Substitutions in an antibody against a Rhizophagus Piwi domain-containing protein

The target was a Piwi domain-containing protein from Rhizophagus, or possibly one domain of it: MALLQVDPRQLLYSQCCVKPSFKDGKTVEDTITGLVNGTLSPENIPIMRVCILPDGTMHSLDNRRLYAFKEAINRGGTFKTVTVERSSNLNSLKWKMNNSSSENWSQVVVKFNCRPYRN

The starting antibody Fv, numbered sequentially along each chain, was: VH: QVQLVQSGAEVKKPGASVKVSCKGSGYNFSVFEVHWVRQAPGQRLEWIGEIFPIALEIKYNQKFKGRVTLTVDISASTAYMELSSLRSEDTAVYYCARLRFIDPHSGLDIWGQGTLVTVSS VL: DVVMTQSPLSLPVTPGEPASISCRSSQSLVNSEGNTALNWYLQKPGQSPQLLIYGASNRFSGVPDRFSGSGSGTDFTLKISRVEAEDVGVYYCMQNLQLPYTFGQGTKVEIK

Co-folded model of the target and the binder:
Amino acid sequence: MALLQVDPRQLLYSQCCVKPSFKDGKTVEDTITGLVNGTLSPENIPIMRVCILPDGTMHSLDNRRLYAFKEAINRGGTFKTVTVERSSNLNSLKWKMNNSSSENWSQVVVKFNCRPYRN
Amino acid sequence: QVQLVQSGAEVKKPGASVKVSCKGSGYNFSVFEVHWVRQAPGQRLEWIGEIFPIALEIKYNQKFKGRVTLTVDISASTAYMELSSLRSEDTAVYYCARLRFIDPHSGLDIWGQGTLVTVSS
Amino acid sequence: DVVMTQSPLSLPVTPGEPASISCRSSQSLVNSEGNTALNWYLQKPGQSPQLLIYGASNRFSGVPDRFSGSGSGTDFTLKISRVEAEDVGVYYCMQNLQLPYTFGQGTKVEIK
Repeated sequence: MALLQVDPRQLLYSQCCVKPSFKDGKTVEDTITGLVNGTLSPENIPIMRVCILPDGTMHSLDNRRLYAFKEAINRGGTFKTVTVERSSNLNSLKWKMNNSSSENWSQVVVKFNCRPYRN
Repeated sequence: QVQLVQSGAEVKKPGASVKVSCKGSGYNFSVFEVHWVRQAPGQRLEWIGEIFPIALEIKYNQKFKGRVTLTVDISASTAYMELSSLRSEDTAVYYCARLRFIDPHSGLDIWGQGTLVTVSS
Repeated sequence: DVVMTQSPLSLPVTPGEPASISCRSSQSLVNSEGNTALNWYLQKPGQSPQLLIYGASNRFSGVPDRFSGSGSGTDFTLKISRVEAEDVGVYYCMQNLQLPYTFGQGTKVEIK
């Protein structure tokens, strides 16, 4: 498994929506706020997994984390890159994409009843 | 409506090649695996291989590796199966089928109409 | 390769009566997550195969509830509680646990 430094703004999603909160009860908004004001380092976020396609595009398997990183940068967070793990788990990508509809995977909608493919 | 439409029947001589097309419509072609399965007269269904279009991930039944090539044209929503060095025992109906993931399982939920390939001298 | 063996290979039935088809695999079809990789297909006369059952026991969308799948490990059964004329055709079990994916010989169901 290779670790990479990537600009989150260059990554694509694998879902069309994300839930507004993580499993532990923290909100995605709280994560964004912490990343923006520096109380939370990108290195303190569990490493985001990405699949790299033959055309060089990268899709995240961890869509809430990608949204948080992109939004934090957009709101003035000072980090430029994050560490990601290259995943060869194309089955996770297939499961997520089979259950979503997106023209180019560049955006997500935040909604409570989003049903991400992952179990 | 979701469907797969295959190219028409082919008659080939031994040693030739055949390329069967499979056009998907009514769904996002690029993110569903396409599988190829054949059925020789009076025989069971036989899995040939699969391709995941967006990632170009391809897997072959080892029986056919070296003679079969799977490709896709995503802009045309079309998968192709090419079988080379044809023999009389390659006479069969060739199907394409879409794999659907139905958490946590999967199945071939949409099938093409089949393409008869006849190999005779 | 995982060998899939069906019985019977020919099954003449009277409409309204039950039918049962057996499928046996040469090795367990349970994956590392505890899920069973066994599907059933019906090929009606002159048609392409159609998915009936996935994961050994789950009916695919639109499949009538007279069809049921059961079994685990290496032994599987497809049952039709009351056979109808439209149920004629060849039934195949298929494993999708490991490459190459393999099918049974087929069971031809006919009205007698």

All structures and effects on binding were computed rather than measured, and may be mistaken.

The first mutant carried heavy N28F in CDR-H1, where the asparagine had only grazed target Ser102 and Trp105. Predicted affinity rose, and the substitution was kept. The phenylalanine lay against target Ser101, Ser102 and Glu103, and heavy Ser30 gained a hydrogen bond to that glutamate. The broad ring probably covered this loop better than the small amide had, outweighing a new approach between the positive charges of heavy Arg100 and target Arg118.

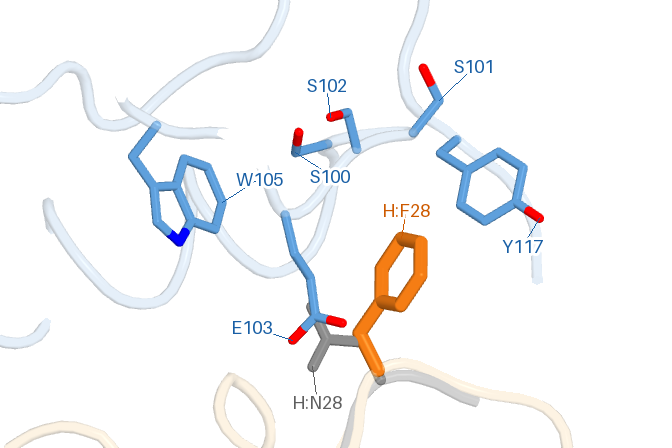
Heavy N28F is shown near target Ser101, Ser102, Glu103 and Trp105, with the old side chain gray, the new one orange and the target residues blue. In every panel, a dashed line is a polar contact in that particular model; the text goes by what most predictions agree on, which may be fewer bonds.

Heavy S30R+F52L replaced that hydrogen-bonding serine together with a CDR-H2 phenylalanine that rested on target Lys94. The mutant scored far below the best design so far. It could not be placed reliably on the target, so neither the new contacts nor the share of each substitution in the loss could be judged.

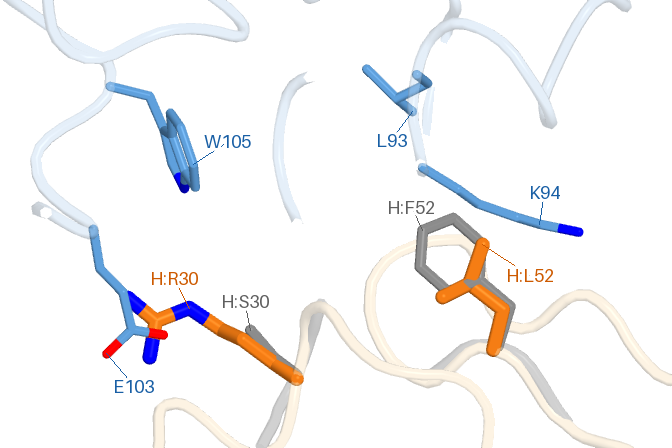
Heavy S30R+F52L is laid onto the earlier design's pose, with target Leu93, Lys94, Glu103 and Trp105.

Heavy S30V changed only the serine bonded to target Glu103. Predicted affinity fell sharply. The valine found no lasting contact and the antibody shifted, moving heavy Phe28 off its loop and onto target Leu53, His59 and Met97. The serine hydroxyl, which valine lacks, may therefore have helped hold CDR-H1 in register.

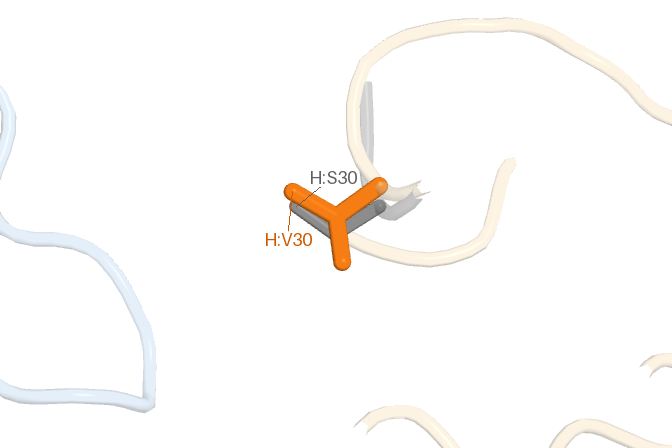
Heavy S30V is shown with the old binder laid onto the new pose and no target residue near enough to draw.

Heavy G26L+F101E altered a CDR-H1 glycine that brushed target Asn119 and a CDR-H3 phenylalanine that lay against target Lys94, Trp95 and Asn98, its backbone hydrogen-bonded to Asn98. The pair was predicted to destabilize the complex severely, and no dependable pose emerged. Putting a carboxylate where a ring had covered the target helix was a plausible cost, but its effect could not be separated from that of losing the glycine.

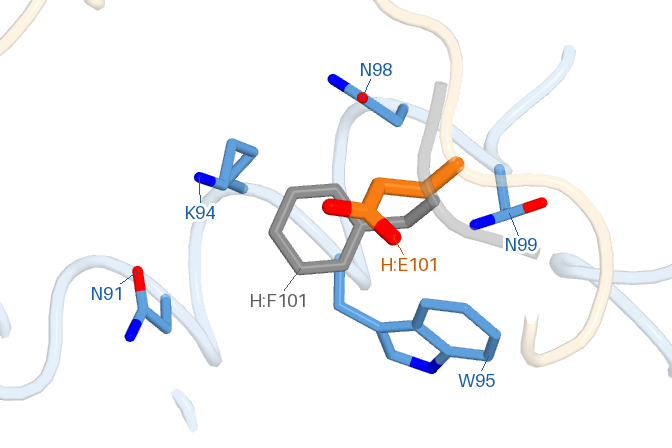
Heavy F101E is shown with target Asn91, Lys94, Trp95, Asn98 and Asn99.

In heavy G26Y+F28L, the same glycine beside target Asn119 was changed along with the ring covering target Ser101, Ser102 and Glu103. Predicted affinity was much lower than that of the best design so far. The tyrosine made no steady contact, and the leucine reached only target Glu103. Poorer coverage of the loop may have contributed, as may the loss of glycine's backbone freedom.

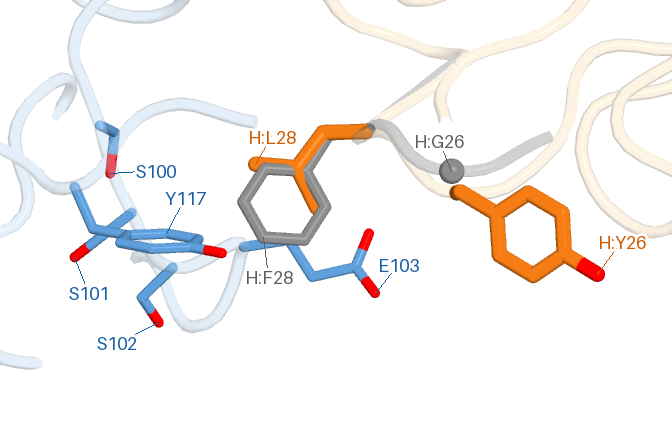
Heavy G26Y+F28L is shown with target Ser100 to Glu103 and Tyr117.

Heavy F28Q exchanged the ring on target Ser101 to Glu103 for a flexible amide. This mutant scored below the best design so far. The glutamine hydrogen-bonded to the backbone of target Ser102 and touched target Trp105, and heavy Arg100 gained a bond to the backbone of target Asn119. These gains apparently did not repay the loss of the ring's packing and of the bond between heavy Ser30 and target Glu103.

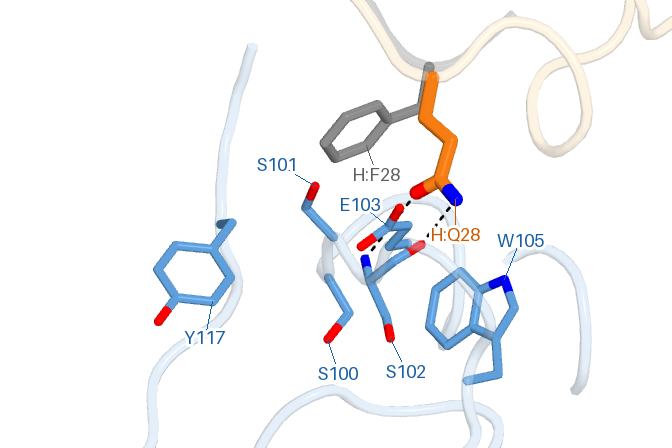
Heavy F28Q is shown with target Ser101, Ser102, Glu103 and Trp105.

Heavy F28R put a long, positive side chain in place of the same loop-covering ring. Predicted affinity fell. The arginine donated hydrogen bonds to the backbone of target Met97 and Ser100 and lay against target Glu103, which again lost its bond to heavy Ser30. Although a cation might seem suited to a site beside a glutamate, no salt bridge formed, and the new bonds probably offered little advantage over bonds to water.

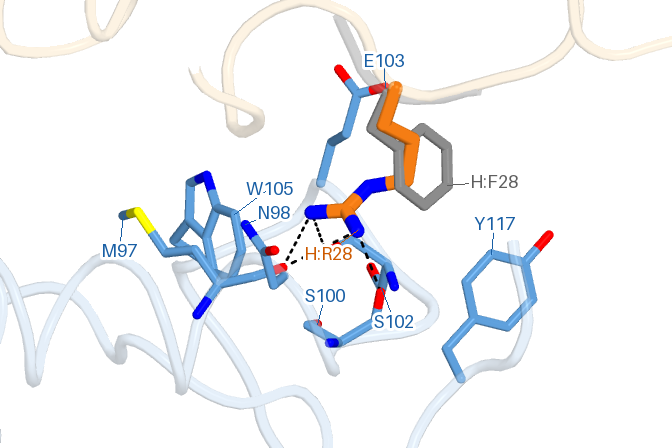
Heavy F28R is shown with target Met97, Ser100, Ser102 and Glu103.

Heavy A55M enlarged a CDR-H2 alanine that touched target Leu90. It was predicted to destabilize the complex. The methionine reached target Leu53 and Leu93 as well as Leu90, while heavy Phe101 traded its packing on target Asn98 for Asn91, and heavy Arg100 parted from target Arg118. The local contacts looked favorable and did not explain the result, though the added bulk may have disturbed the seating of CDR-H3.

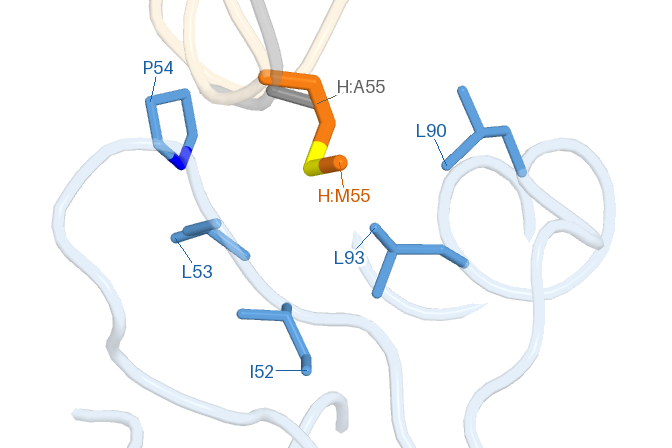
Heavy A55M is shown with target Leu53, Pro54, Leu90 and Leu93.

Heavy F28T placed a short, branched residue where phenylalanine had spanned target Ser101 to Glu103. The mutant scored far below the best design so far, which still carried only heavy N28F. Threonine merely skimmed target Ser101, and heavy Ser30 no longer bonded to target Glu103. It seemed too short to supply either the ring's packing or the partial compensation offered by glutamine and arginine.

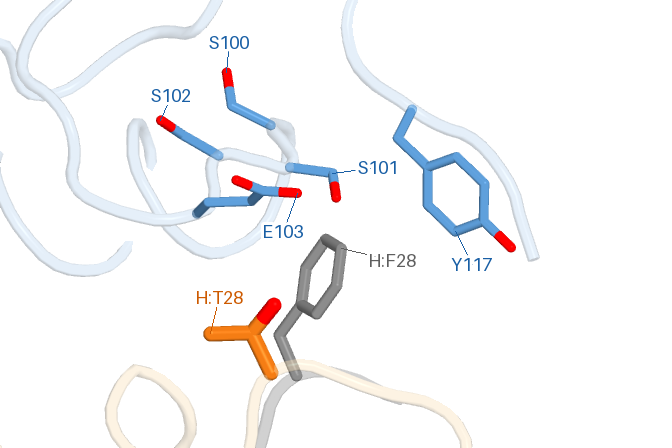
Heavy F28T is shown with target Ser100 to Glu103 and Tyr117.

Heavy F101Y added a hydroxyl to the ring lying on target Lys94, Trp95 and Asn98. It was predicted to stabilize the complex and was carried forward with heavy N28F. The tyrosine retained that packing and the backbone bond to target Asn98. Elsewhere, heavy Phe28 reached target Tyr117, heavy Val2 met target Asn119, and heavy Arg98 bonded to that asparagine's backbone. With no evident partner for the hydroxyl, the benefit may have come from a small resettling against the end of the target chain.

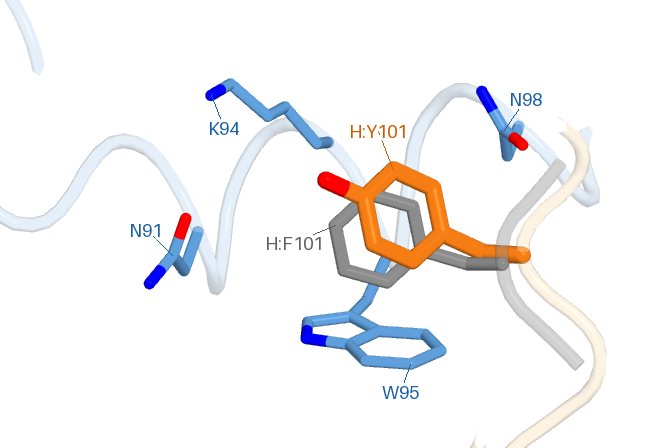
Heavy F101Y is shown with target Asn91, Lys94, Trp95 and Asn98.

Heavy F28R+R100A removed the ring on target Ser101 to Glu103 and Tyr117, along with a CDR-H3 arginine that leaned on target Arg118 and bonded to the target backbone from Tyr117 to Asn119. Predicted affinity was lower. Heavy Arg28 bonded to the backbone of target Met97 and Ser100, while the alanine scarcely reached target Asn98. Since heavy F28R had already been unfavorable alone, the cost of the alanine remained unclear.

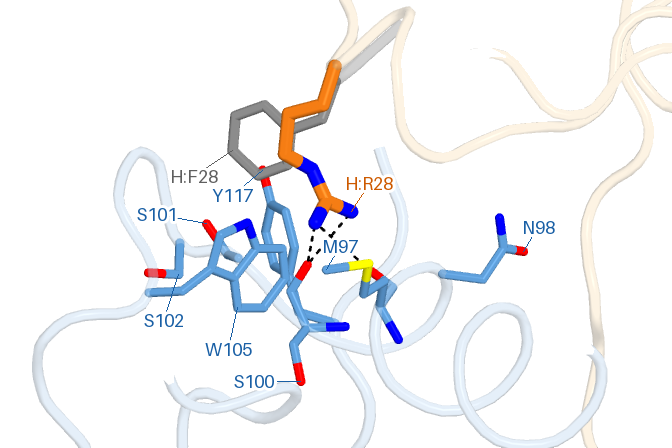
Heavy F28R is shown with target Met97, Ser100, Ser101, Ser102 and Tyr117.

Heavy F32I+D103G changed a CDR-H1 phenylalanine resting on target Asn98 and a CDR-H3 aspartate in marginal contact with target Trp95. The mutant scored above the best design so far, and both substitutions were retained. The isoleucine still touched target Asn98, and the glycine backbone hydrogen-bonded to target Trp95. Target Asn98 lost its bond to the backbone of heavy Val31 but gained bonds to the backbone of heavy Leu99 and to heavy Arg100, which released the backbone of target Arg118. The smaller residues perhaps let CDR-H3 settle closer to the helix, although neither could be credited separately.

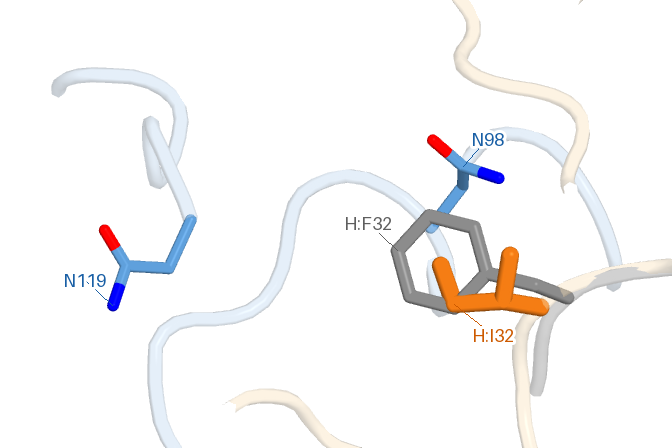
Heavy F32I is shown with target Asn98 and Asn119.

Heavy R100Y replaced the arginine that now bonded to the side chain and backbone of target Asn98 and the backbone of target Tyr117, close to the like charge of target Arg118. Predicted affinity fell steeply. The tyrosine kept the bond to target Tyr117 but only rested against Asn98. Heavy Tyr27 took over from heavy Val2 on target Asn119, and heavy Phe28 and Val31 lost target Tyr117 and Trp105, respectively. The rigid ring probably disrupted neighboring contacts besides forfeiting hydrogen bonds, which outweighed any relief of charge repulsion.

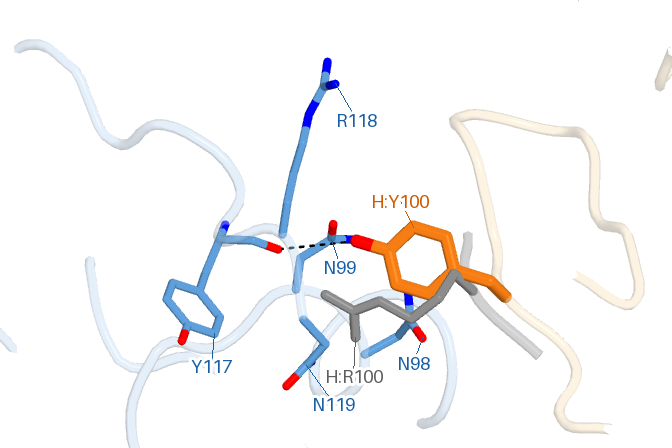
Heavy R100Y is shown with target Asn98, Tyr117, Arg118 and Asn119.

Heavy F28R was then made in the design carrying heavy F32I+D103G, again removing the ring from target Ser101 to Glu103 and Tyr117. It scored below that design. The arginine bonded to the backbone of target Met97, Asn98 and Ser100 and touched target Glu103 and Tyr117, but heavy Val31 lost target Trp105. The bond from heavy Ser30 survived this time, suggesting that the ring's fit mattered in its own right.

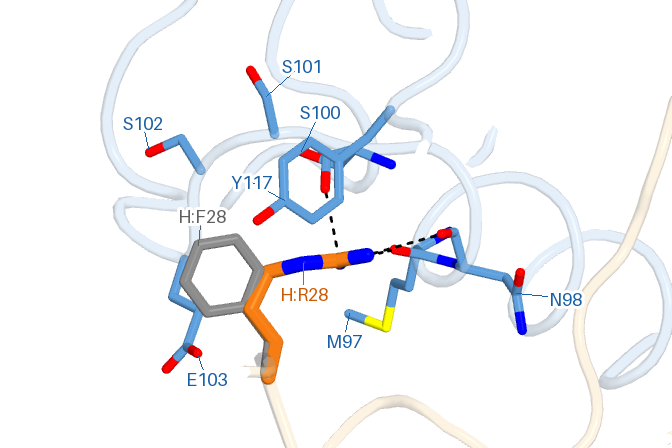
Heavy F28R is shown with target Met97, Asn98, Ser100, Glu103 and Tyr117.

Heavy Y27H+R100S altered a CDR-H1 tyrosine at the fringe of target Asn119 and the arginine linking target Asn98 and Tyr117. Predicted affinity was far lower, and the mutant's position on the target was uncertain. Serine was presumably too short to span those residues, but a contribution from the histidine could not be excluded.

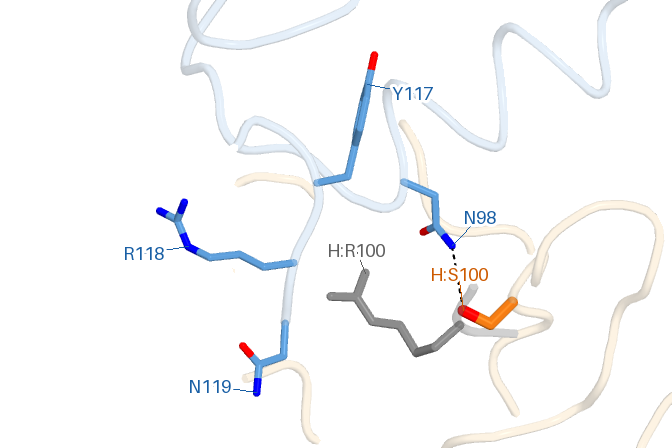
Heavy R100S is shown with target Asn98, Tyr117, Arg118 and Asn119.

Heavy Y101H put a smaller, more polar ring in place of the tyrosine on target Lys94, Trp95 and Asn98. The substitution was predicted to destabilize the complex. The histidine kept those contacts and added a hydrogen bond to target Trp95, but heavy Gly103 lost its own bond to that residue. The new bond thus seemed merely an exchange, and the smaller ring probably covered the helix less well.

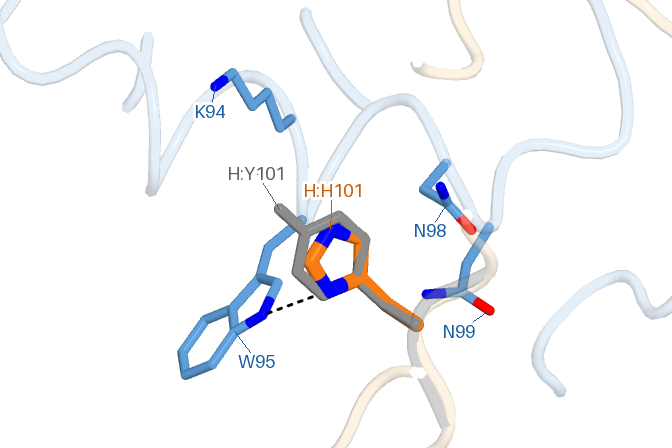
Heavy Y101H is shown with target Lys94, Trp95, Asn98 and Asn99.

The best design overall carried heavy N28F+F32I+F101Y+D103G and scored far above the starting antibody, with a confidently predicted interface. Its sequence was: VH: QVQLVQSGAEVKKPGASVKVSCKGSGYFFSVIEVHWVRQAPGQRLEWIGEIFPIALEIKYNQKFKGRVTLTVDISASTAYMELSSLRSEDTAVYYCARLRYIGPHSGLDIWGQGTLVTVSS VL: DVVMTQSPLSLPVTPGEPASISCRSSQSLVNSEGNTALNWYLQKPGQSPQLLIYGASNRFSGVPDRFSGSGSGTDFTLKISRVEAEDVGVYYCMQNLQLPYTFGQGTKVEIK

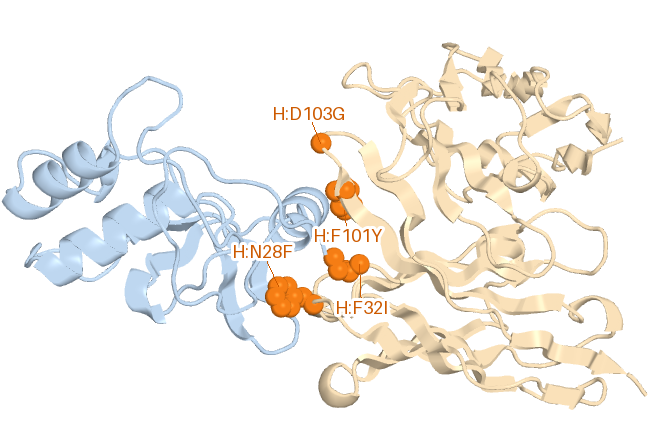
The whole final complex is shown with the target pale blue, the antibody pale orange and the side chains that differ from the start as orange spheres.

The predictions favored an interface carried by the heavy chain and centered on the target helix around Lys94 to Asn98, the loop after it and the end of the chain. Heavy Glu33 and Glu57 formed salt bridges with target Lys94 while heavy Phe52 lay against it, and heavy Val31, Ile54 and Leu56 supplied nonpolar contacts with target Leu53, Pro54, Met97 and Trp105, though none of these positions was varied alone. The clearest preferences were for phenylalanine at heavy position 28 to cover the loop, serine at 30 to bond to target Glu103, arginine at 100 to link target Asn98 and Tyr117, and a large aromatic residue at 101, preferably tyrosine, to cover the helix. Isoleucine at heavy position 32 and glycine at 103 were favored as a pair.

The predictions disfavored polar or charged replacements at heavy position 28, especially the short threonine, as well as valine at 30, methionine at 55, tyrosine at 100 and histidine at 101. Added hydrogen bonds or hydrophobic bulk generally did not raise predicted affinity when they came at the expense of aromatic packing on the target's helix and loop.